The target is a four helix bundle protein from Chloroflexota.

Target sequence: MAGEKAKNYRDLIVWQSGIQLVKDVYILTGKFTDHEKFGLANQLRRAAVSIPSNIAEGQARGNGGDFRRFLLMAIGSLAEVDTQLVLAVELGYLEPAHAASLDPQITELRMKLYALIKSLPQRV

Starting nanobody sequence: QLQLVESGGGLVQAGGSMRLSCAASGSISGYLMGWHRQAPGKQRELVAAIKGGDAFYDDSVKGRFTISRDNTKNTVYLQMNSLKVEDTAVYYCARLSLWDASKEYWGQGTQVTVSS

Structure prediction before any mutation:
């Protein structure tokens, strides 16, 4: 039976991309120019970690309705990361070029998350 | 093994239009198909994707590029309008997998050069 679709969430491309985004966010927030602004760095890291965490939890629940809901939460966390990167630049904690280095990853992850949601069975 | 062959690339002046085609050796029906591009010295980026009747675009190309598919010809298209020098890249067609990276299939790429 070569057609089995059961997969570990670690095989999901969006999960792997989420993990990489977390690593890059930790590196980037380590470069914040004002140590007193730790709060934003911590919020940004927490939002980033939530992305692969929600993908994993949604897949592990084993049904399309729950998976869709958790993927939408991952998209929400991705928007939070994007917003907090903008804020870090506007507040002068992060150089615009450093924040922009994540744009291809964020864009591709967002489009793949939406595409994954659309690929799930819609009939509830 | 699915094979993907891109065509239609070349040289075009800024403001011009170009249509890329991607012929698949097997069915693309029901699969997520995408166009990526990679400019010199840059990361490869997904610029457009299509699954069923739903299309997704990077903000930098939204309103200028249109992805479409013909399942009966197993072909995916990228219509590129209002081209900018920044659109210069090698464009790759892919049948993407959302569940298993080992099941993604990629074309060899076609060069698009936009001159000012």
């Amino acid at each position: 039976m070569a057609g089995e679709k059961a997969k570990n969430y670690r095989d999901l491309i969006v999960w792997q991309s989420g993990i990489q985004l977390v690593k890059d966010v930790y590196i980037l927030t380590g470069k914040f120019t004002d140590h007193e602004k730790f709060g934003l760095a911590n919020q940004l890291r927490r939002a980033a970690v939530s992305i692969p965490s929600n993908i994993a939890e949604g897949q592990a629940r084993g049904n399309g309705g729950d998976f869709r809901r958790f993927l939408l939460m991952a998209i929400g966390s991705l928007a939070e990361v994007d917003t907090q990167l903008v804020l870090a630049v506007e507040l002068g904690y992060l150089e615009p070029a450093h924040a922009a280095s994540l744009d291809p990853q964020i864009t591709e992850l967002r489009m793949k998350l939406y595409a994954l949601i659309k690929s799930l069975p819609q009939r509830v | 093994q699915l094979q993907l062959v891109e065509s239609g690339g070349g040289l075009v002046q800024a403001g011009g239009s170009m249509r890329l085609s991607c012929a698949a050796s097997g069915s693309i029906s029901g699969y997520l198909m995408g166009w990526h591009r990679q400019a010199p010295g840059k990361q490869r980026e997904l610029v457009a994707a299509i699954k069923g009747g739903d299309a997704f675009y990077d903000d930098s190309v939204k309103g200028r590029f249109t992805i479409s598919r013909d399942n009966t010809k197993n072909t995916v298209y990228l219509q590129m309008n209002s081209l900018k020098v920044e659109d210069t890249a090698v464009y790759y067609c892919a049948r993407l997998s959302l569940w298993d990276a080992s099941k993604e299939y990629w074309g060899q790429g076609t060069q698009v050069t936009v001159s000012s």

All structures and binding outcomes described here are computed predictions, and none comes from a laboratory measurement.

The first variant makes two substitutions in the binder, K51F in CDR2 and D100H in CDR3. Lys51 rests against the target's Ser119, while Asp100 only grazes target Asp11 and Ile13. Predicted affinity increases greatly, and this becomes the working design. Phe51 keeps the Ser119 contact, His100 settles against Asp11, and the binder's Trp99 gains hydrogen bonds to Ser119 and the Ile13 backbone. Removing a negative charge near Asp11 may help, although the two substitutions cannot be judged separately.

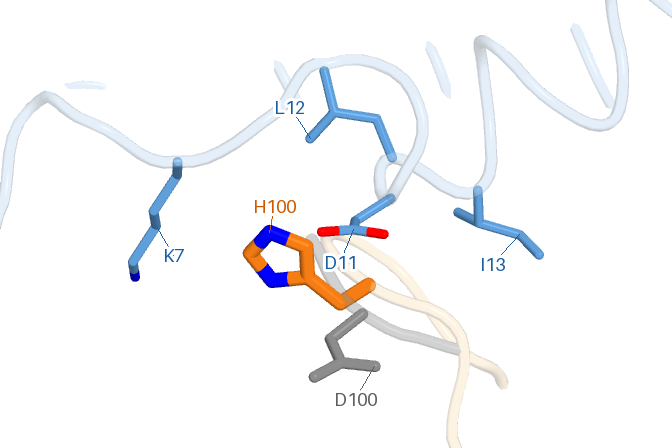
D100H near target Asp11 and Ile13, with the old side chain in gray, the new one in orange and target residues in blue. Each close-up shows one of several predicted models, with close polar atoms joined by dashes; the text goes by what most predictions agree on, which may be fewer bonds.

Variant 2 combines L96E, W99Y and H100D, all in CDR3. Leu96 brushes target Lys112, His100 contacts target Asp11, and Trp99 lies against target Leu12, Phe67, Leu116 and Leu120. The result is a decrease in predicted affinity. Glu96 forms a salt bridge with Lys112 but sits near the like charge of target Glu108. Tyr99 loses Phe67, Leu120 and both of tryptophan's hydrogen bonds. These losses, or the returning acid at 100, may outweigh the bridge.

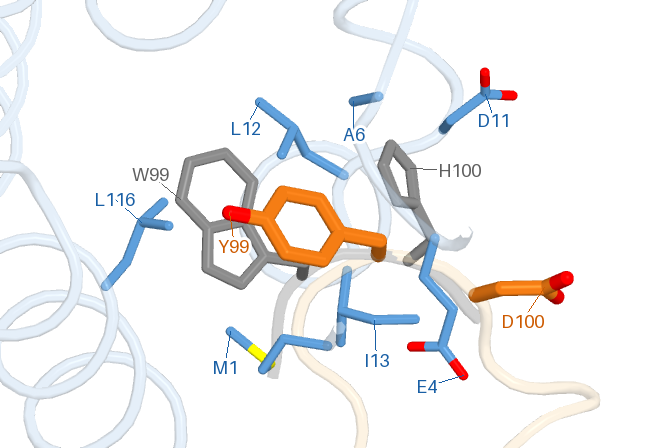
W99Y and H100D beside target Asp11, Leu12, Ile13 and Leu116.

Variant 3 changes the same residues, facing target Lys112, the Leu12 patch and Asp11, through L96H, W99Y and H100D. Again predicted affinity decreases, so variant 1 remains the working design. His96 touches Lys112 without a salt bridge, and Tyr99 hydrogen-bonds to target Ser119 but covers less of the hydrophobic patch. The substitutions shared with variant 2, W99Y and H100D, are the natural suspects.

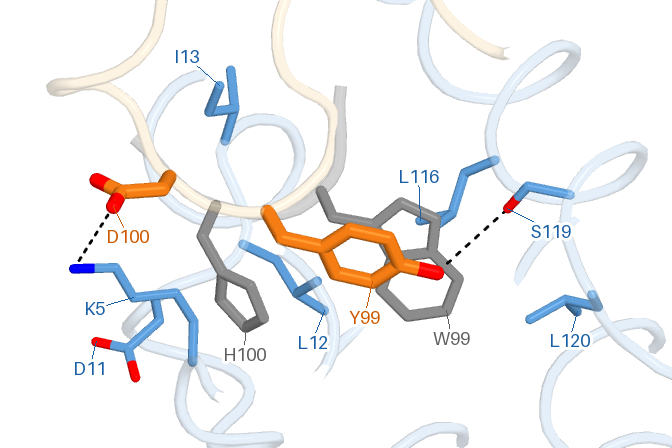
W99Y and H100D with target Asp11, Leu12, Leu116 and Ser119.

Variant 4 carries L96E, S97D and W99Y. Beforehand, Leu96 lightly touches target Lys112, the Ser97 backbone hydrogen-bonds to that lysine, and Trp99 covers the hydrophobic patch. Predicted affinity increases, making this the working design. Glu96 bridges to Lys112 and contacts target Ile13, Tyr99 hydrogen-bonds to target Ser119, and the binder's Ala101 gains a backbone hydrogen bond with target Asp11. Only Asp97 and His100 distinguish this sequence from variant 2, so one or both account for the difference. Asp97 has no steady target contact, and any benefit from it is probably indirect, perhaps through loop shape.

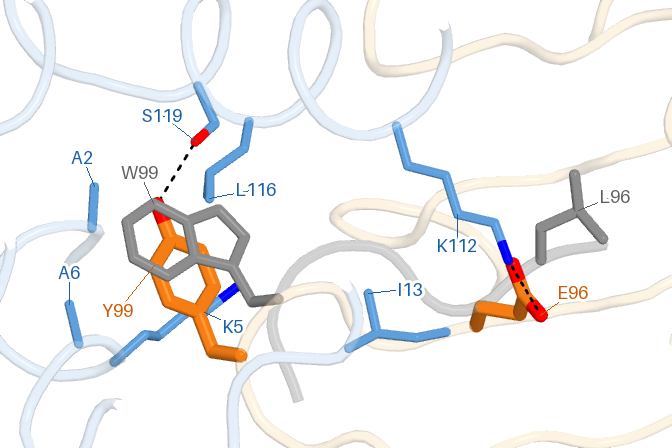
W99Y and L96E among target Ile13, Lys112, Leu116 and Ser119.

Variant 5 introduces A55G, E96L and H100D. Ala55 in CDR2 makes no lasting contact, Glu96 holds the salt bridge, and His100 now only skims target Lys5 and Asp11. A large decrease in predicted affinity follows. Gly55 stays out of contact, Leu96 hardly reaches target Lys112, and Asp100 lies near Asp11. The lost bridge and renewed charge repulsion are plausible causes, though glycine may also loosen CDR2.

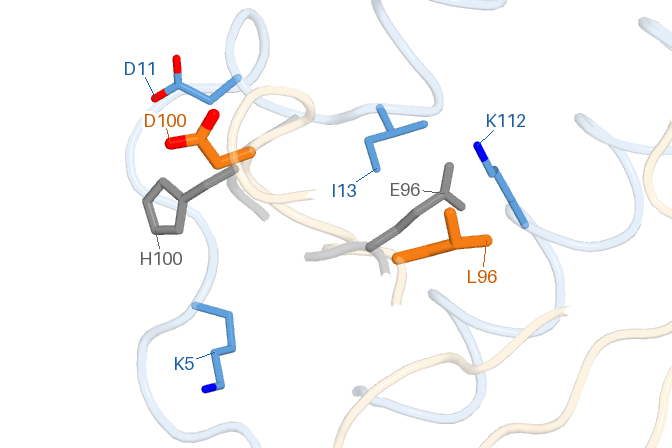
E96L and H100D near target Lys5, Asp11, Ile13 and Lys112.

In variant 6, F56W accompanies E96Y. Phe56 in CDR2 nestles among target Met111, Tyr114, Ala115 and Lys118, while Glu96 pairs with target Lys112. Predicted affinity decreases sharply. Trp56 contacts only target Thr107 and Met111, suggesting that the larger ring fits the original site poorly. Tyr96 reaches Lys112 but offers no opposite charge.

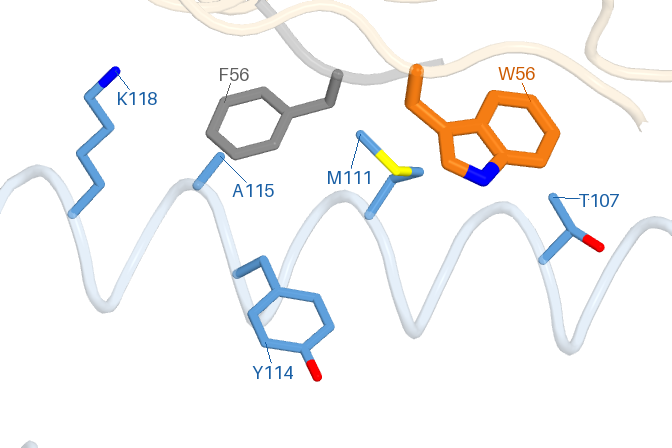
F56W against target Thr107, Met111, Tyr114, Ala115 and Lys118.

Variant 7 makes A49Q, F56Y and A101I. Ala49 in CDR2 grazes target Met111, Phe56 occupies the adjoining helix surface, and Ala101 in CDR3 meets target Asp11 and Ile13. Here predicted affinity decreases greatly. The binder cannot be placed reliably, so contacts offer no explanation. All three side chains grow, making crowding one possibility.

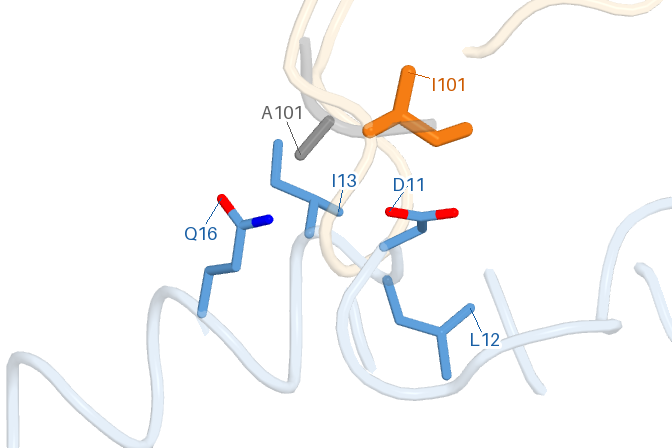
A101I laid onto the working design's pose, near target Asp11, Leu12, Ile13 and Gln16.

Variant 8 pairs F56K with Y99W. Phe56 spans the target helix from Met111 to Lys118, and Tyr99 touches target Lys5, Ala6, Leu12, Leu116 and Ser119. The decrease in predicted affinity is large. Lys56 makes only glancing contact, while Trp99 regains target Phe67 and Leu120 but lacks the Ser119 hydrogen bond. Since tryptophan serves well in variant 1, losing the ring at 56 seems the likelier cause.

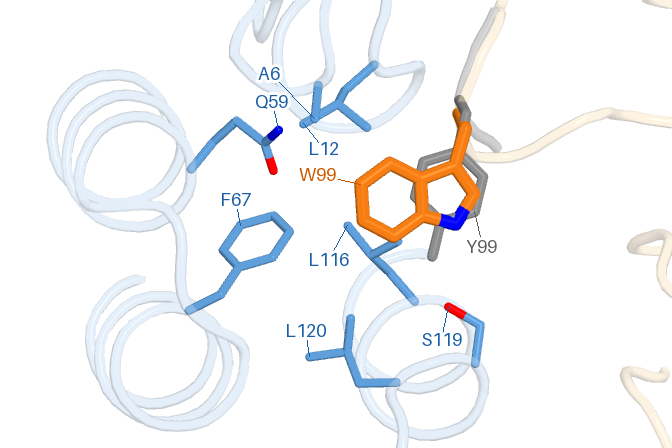
Y99W beside target Leu12, Phe67, Leu116, Ser119 and Leu120.

Variant 9 applies D58L and E96W, replacing acids that contact target Thr107 and Lys112, respectively. Predicted affinity decreases steeply. Leu58 in CDR2 finds no steady partner, and Trp96 leans on Lys112 without a salt bridge. The binder also shifts, and its Phe56 loses target Tyr114 and Ala115, so the damage appears to spread beyond the substituted positions.

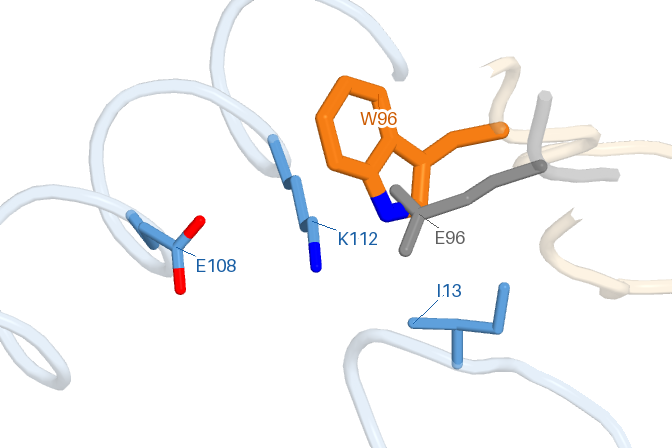
E96W near target Ile13, Glu108 and Lys112.

Variant 10 contains G53S, E96L and Y99W. Gly53 in CDR2 has no stable contact, Glu96 bridges to target Lys112, and Tyr99 hydrogen-bonds to target Ser119. This brings a large decrease in predicted affinity. Ser53 adds no contact, and although Trp99 spreads across the hydrophobic patch, both polar interactions disappear. Leu96 and Trp99 belong to the earlier working design, so their value may depend on neighbors such as the binder's Asp97, or Ser53 may carry its own cost.

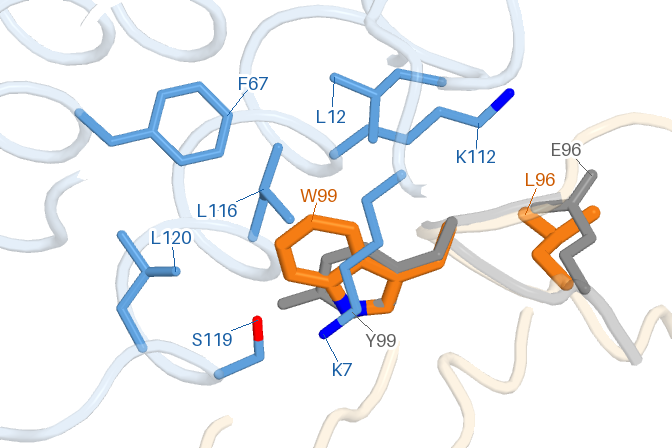
Y99W and E96L with target Leu12, Phe67, Lys112, Leu116 and Ser119.

Variant 11 brings together D54N, E96Y and Y99R. Asp54 in CDR2 contacts target Lys118, Glu96 pairs with target Lys112, and Tyr99 covers target Leu12 and Leu116. Predicted affinity decreases greatly. Asn54 and Tyr96 still touch their lysines, but Arg99 scarcely engages the target. Removing two acids and adding a base probably suits this lysine-bearing surface poorly, and arginine is an unlikely match for the leucines.

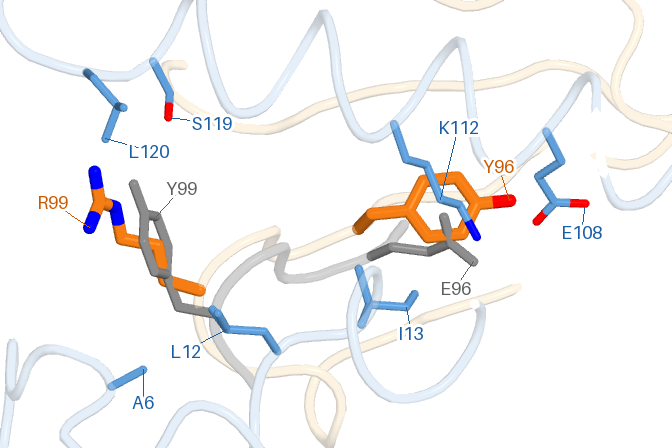
Y99R and E96Y near target Leu12, Ile13, Lys112 and Ser119.

Variant 12 alters CDR2 with A49F and D58S. Ala49 just reaches target Met111, and Asp58 rests on target Thr107. Predicted affinity decreases. Phe49 makes fuller contact with Met111, while Ser58 loses Thr107. The contacts do not clearly explain the result, but they show that adding hydrophobic contact is no guarantee of improvement.

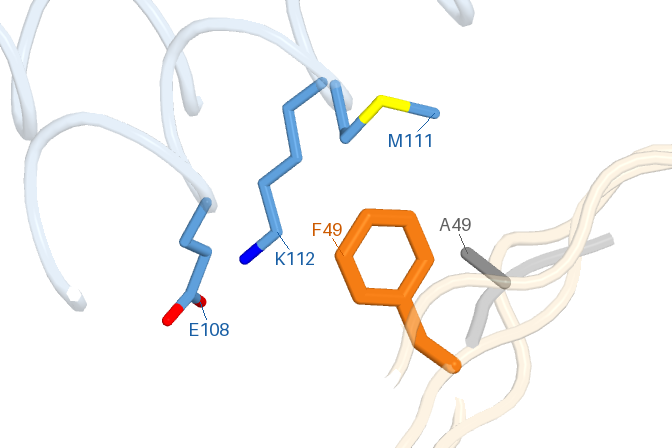
A49F beside target Glu108, Met111 and Lys112.

Variant 13 uses F56N and E96H, changing the ring beside target Tyr114 and the acid paired with target Lys112. There is a large decrease in predicted affinity, and the model finds no dependable binding arrangement. Losing the aromatic contact and the salt bridge together is a reasonable, though unconfirmed, explanation.

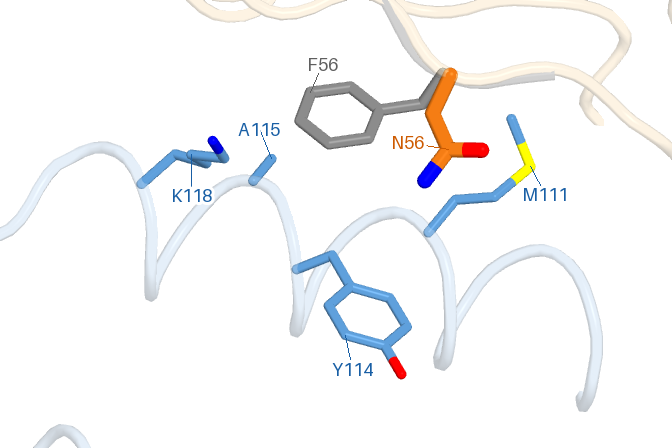
F56N laid onto the working design's pose, with target Met111, Tyr114, Ala115 and Lys118.

Variant 14, still built on variant 4, joins F51W with D58S. Phe51 contacts target Ser119, and Asp58 contacts target Thr107. Predicted affinity increases, and both substitutions enter the working design. Trp51 reaches target Lys118 as well as Ser119, while Ser58 only brushes the surface. The broader ring may supply the gain by lying along lysine's hydrocarbon chain. D58S also appears in the less favorable variant 12, but neither substitution is tested alone.

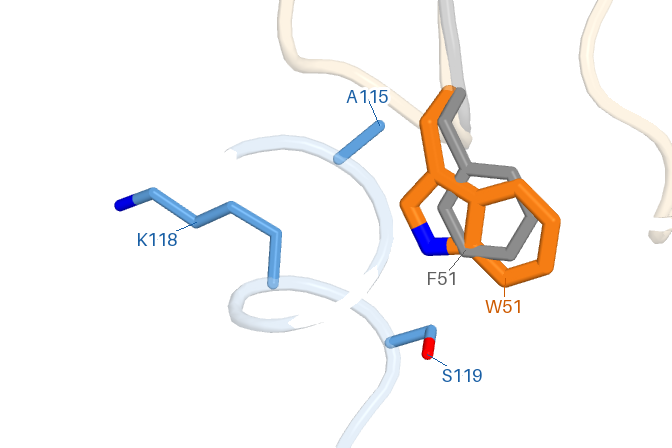
F51W against target Ala115, Lys118 and Ser119.

Variant 15 makes Y57T, E96N and L98I. Tyr57 in CDR2 grazes target Met111, and Glu96 holds the salt bridge. Leu98 in CDR3 lies on target Ala115 and Leu116 and pairs its backbone with target Ile13. Predicted affinity decreases sharply, with no trustworthy complex to inspect. Asn96 lacks the bridging charge, and isoleucine, which branches close to the backbone, might disturb the pairing.

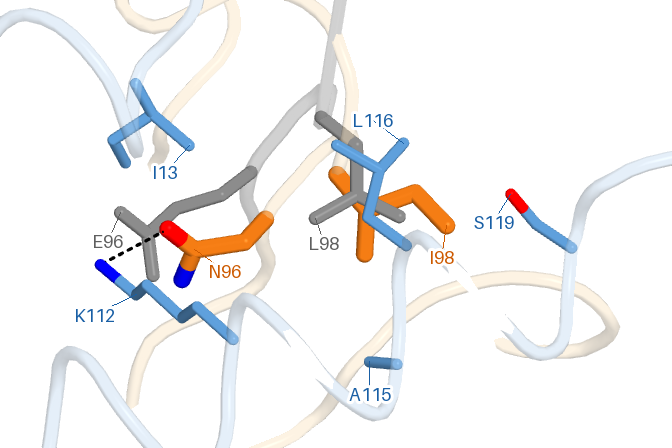
L98I and E96N laid onto the working design's pose, near target Ile13, Lys112, Ala115 and Leu116.

Variant 16 combines D54V, F56N and A101P. Asp54 touches target Lys118, Phe56 covers the neighboring helix face, and Ala101 shares a backbone hydrogen bond with target Asp11. The outcome is a large decrease in predicted affinity. Val54 loses contact, and Asn56 keeps only target Met111, hydrogen-bonding to its backbone. Pro101 touches target Asp11 and Gln16 but loses the backbone bond, consistent with proline having no amide hydrogen. Any of these losses could contribute.

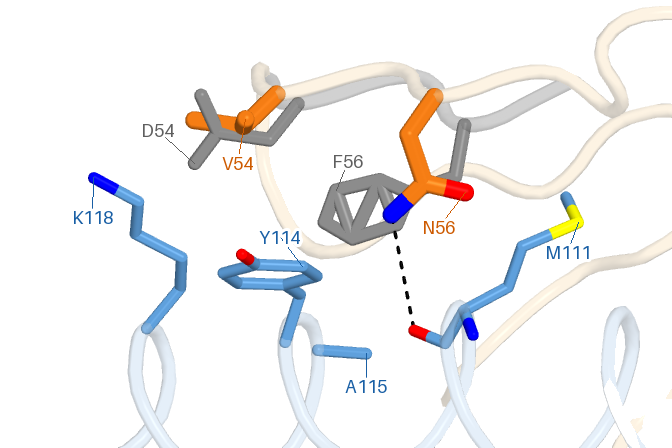
F56N and D54V beside target Met111, Tyr114, Ala115 and Lys118.

The best design overall is variant 14, whose predicted affinity is far above that of the start and whose interface is modelled with confidence. Relative to the start, it carries K51W, D58S, L96E, S97D, W99Y and D100H.

Final sequence: QLQLVESGGGLVQAGGSMRLSCAASGSISGYLMGWHRQAPGKQRELVAAIWGGDAFYSDSVKGRFTISRDNTKNTVYLQMNSLKVEDTAVYYCAREDLYHASKEYWGQGTQVTVSS

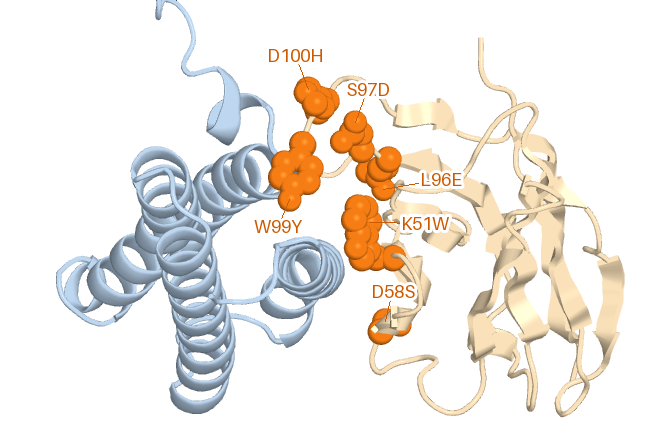
The final complex, with the target in pale blue, the binder in pale orange and side chains that differ from the start as orange spheres.

The predictions favor a binder that covers the target helix from Met111 to Ser119 while pairing its CDR3 backbone with target Asp11 and Ile13. In CDR2, they favor phenylalanine at 56 and a broad aromatic ring at 51, with Asp54 retained beside target Lys118. In CDR3, they favor Glu96 opposite target Lys112, in the company of Asp97 and His100. The binder's Leu98 and Ala101 supply the backbone pairing, and its Tyr99 combines hydrophobic contact with a hydrogen bond to target Ser119.

The predictions argue most consistently against replacing the binder's Phe56, even with another aromatic residue, or giving up Glu96 once this loop is in place. They also disfavor variants with aspartate at 100, arginine at 99, or larger residues at 49 and 101. Because every variant changes several positions, these preferences are best read as applying to residues in combination.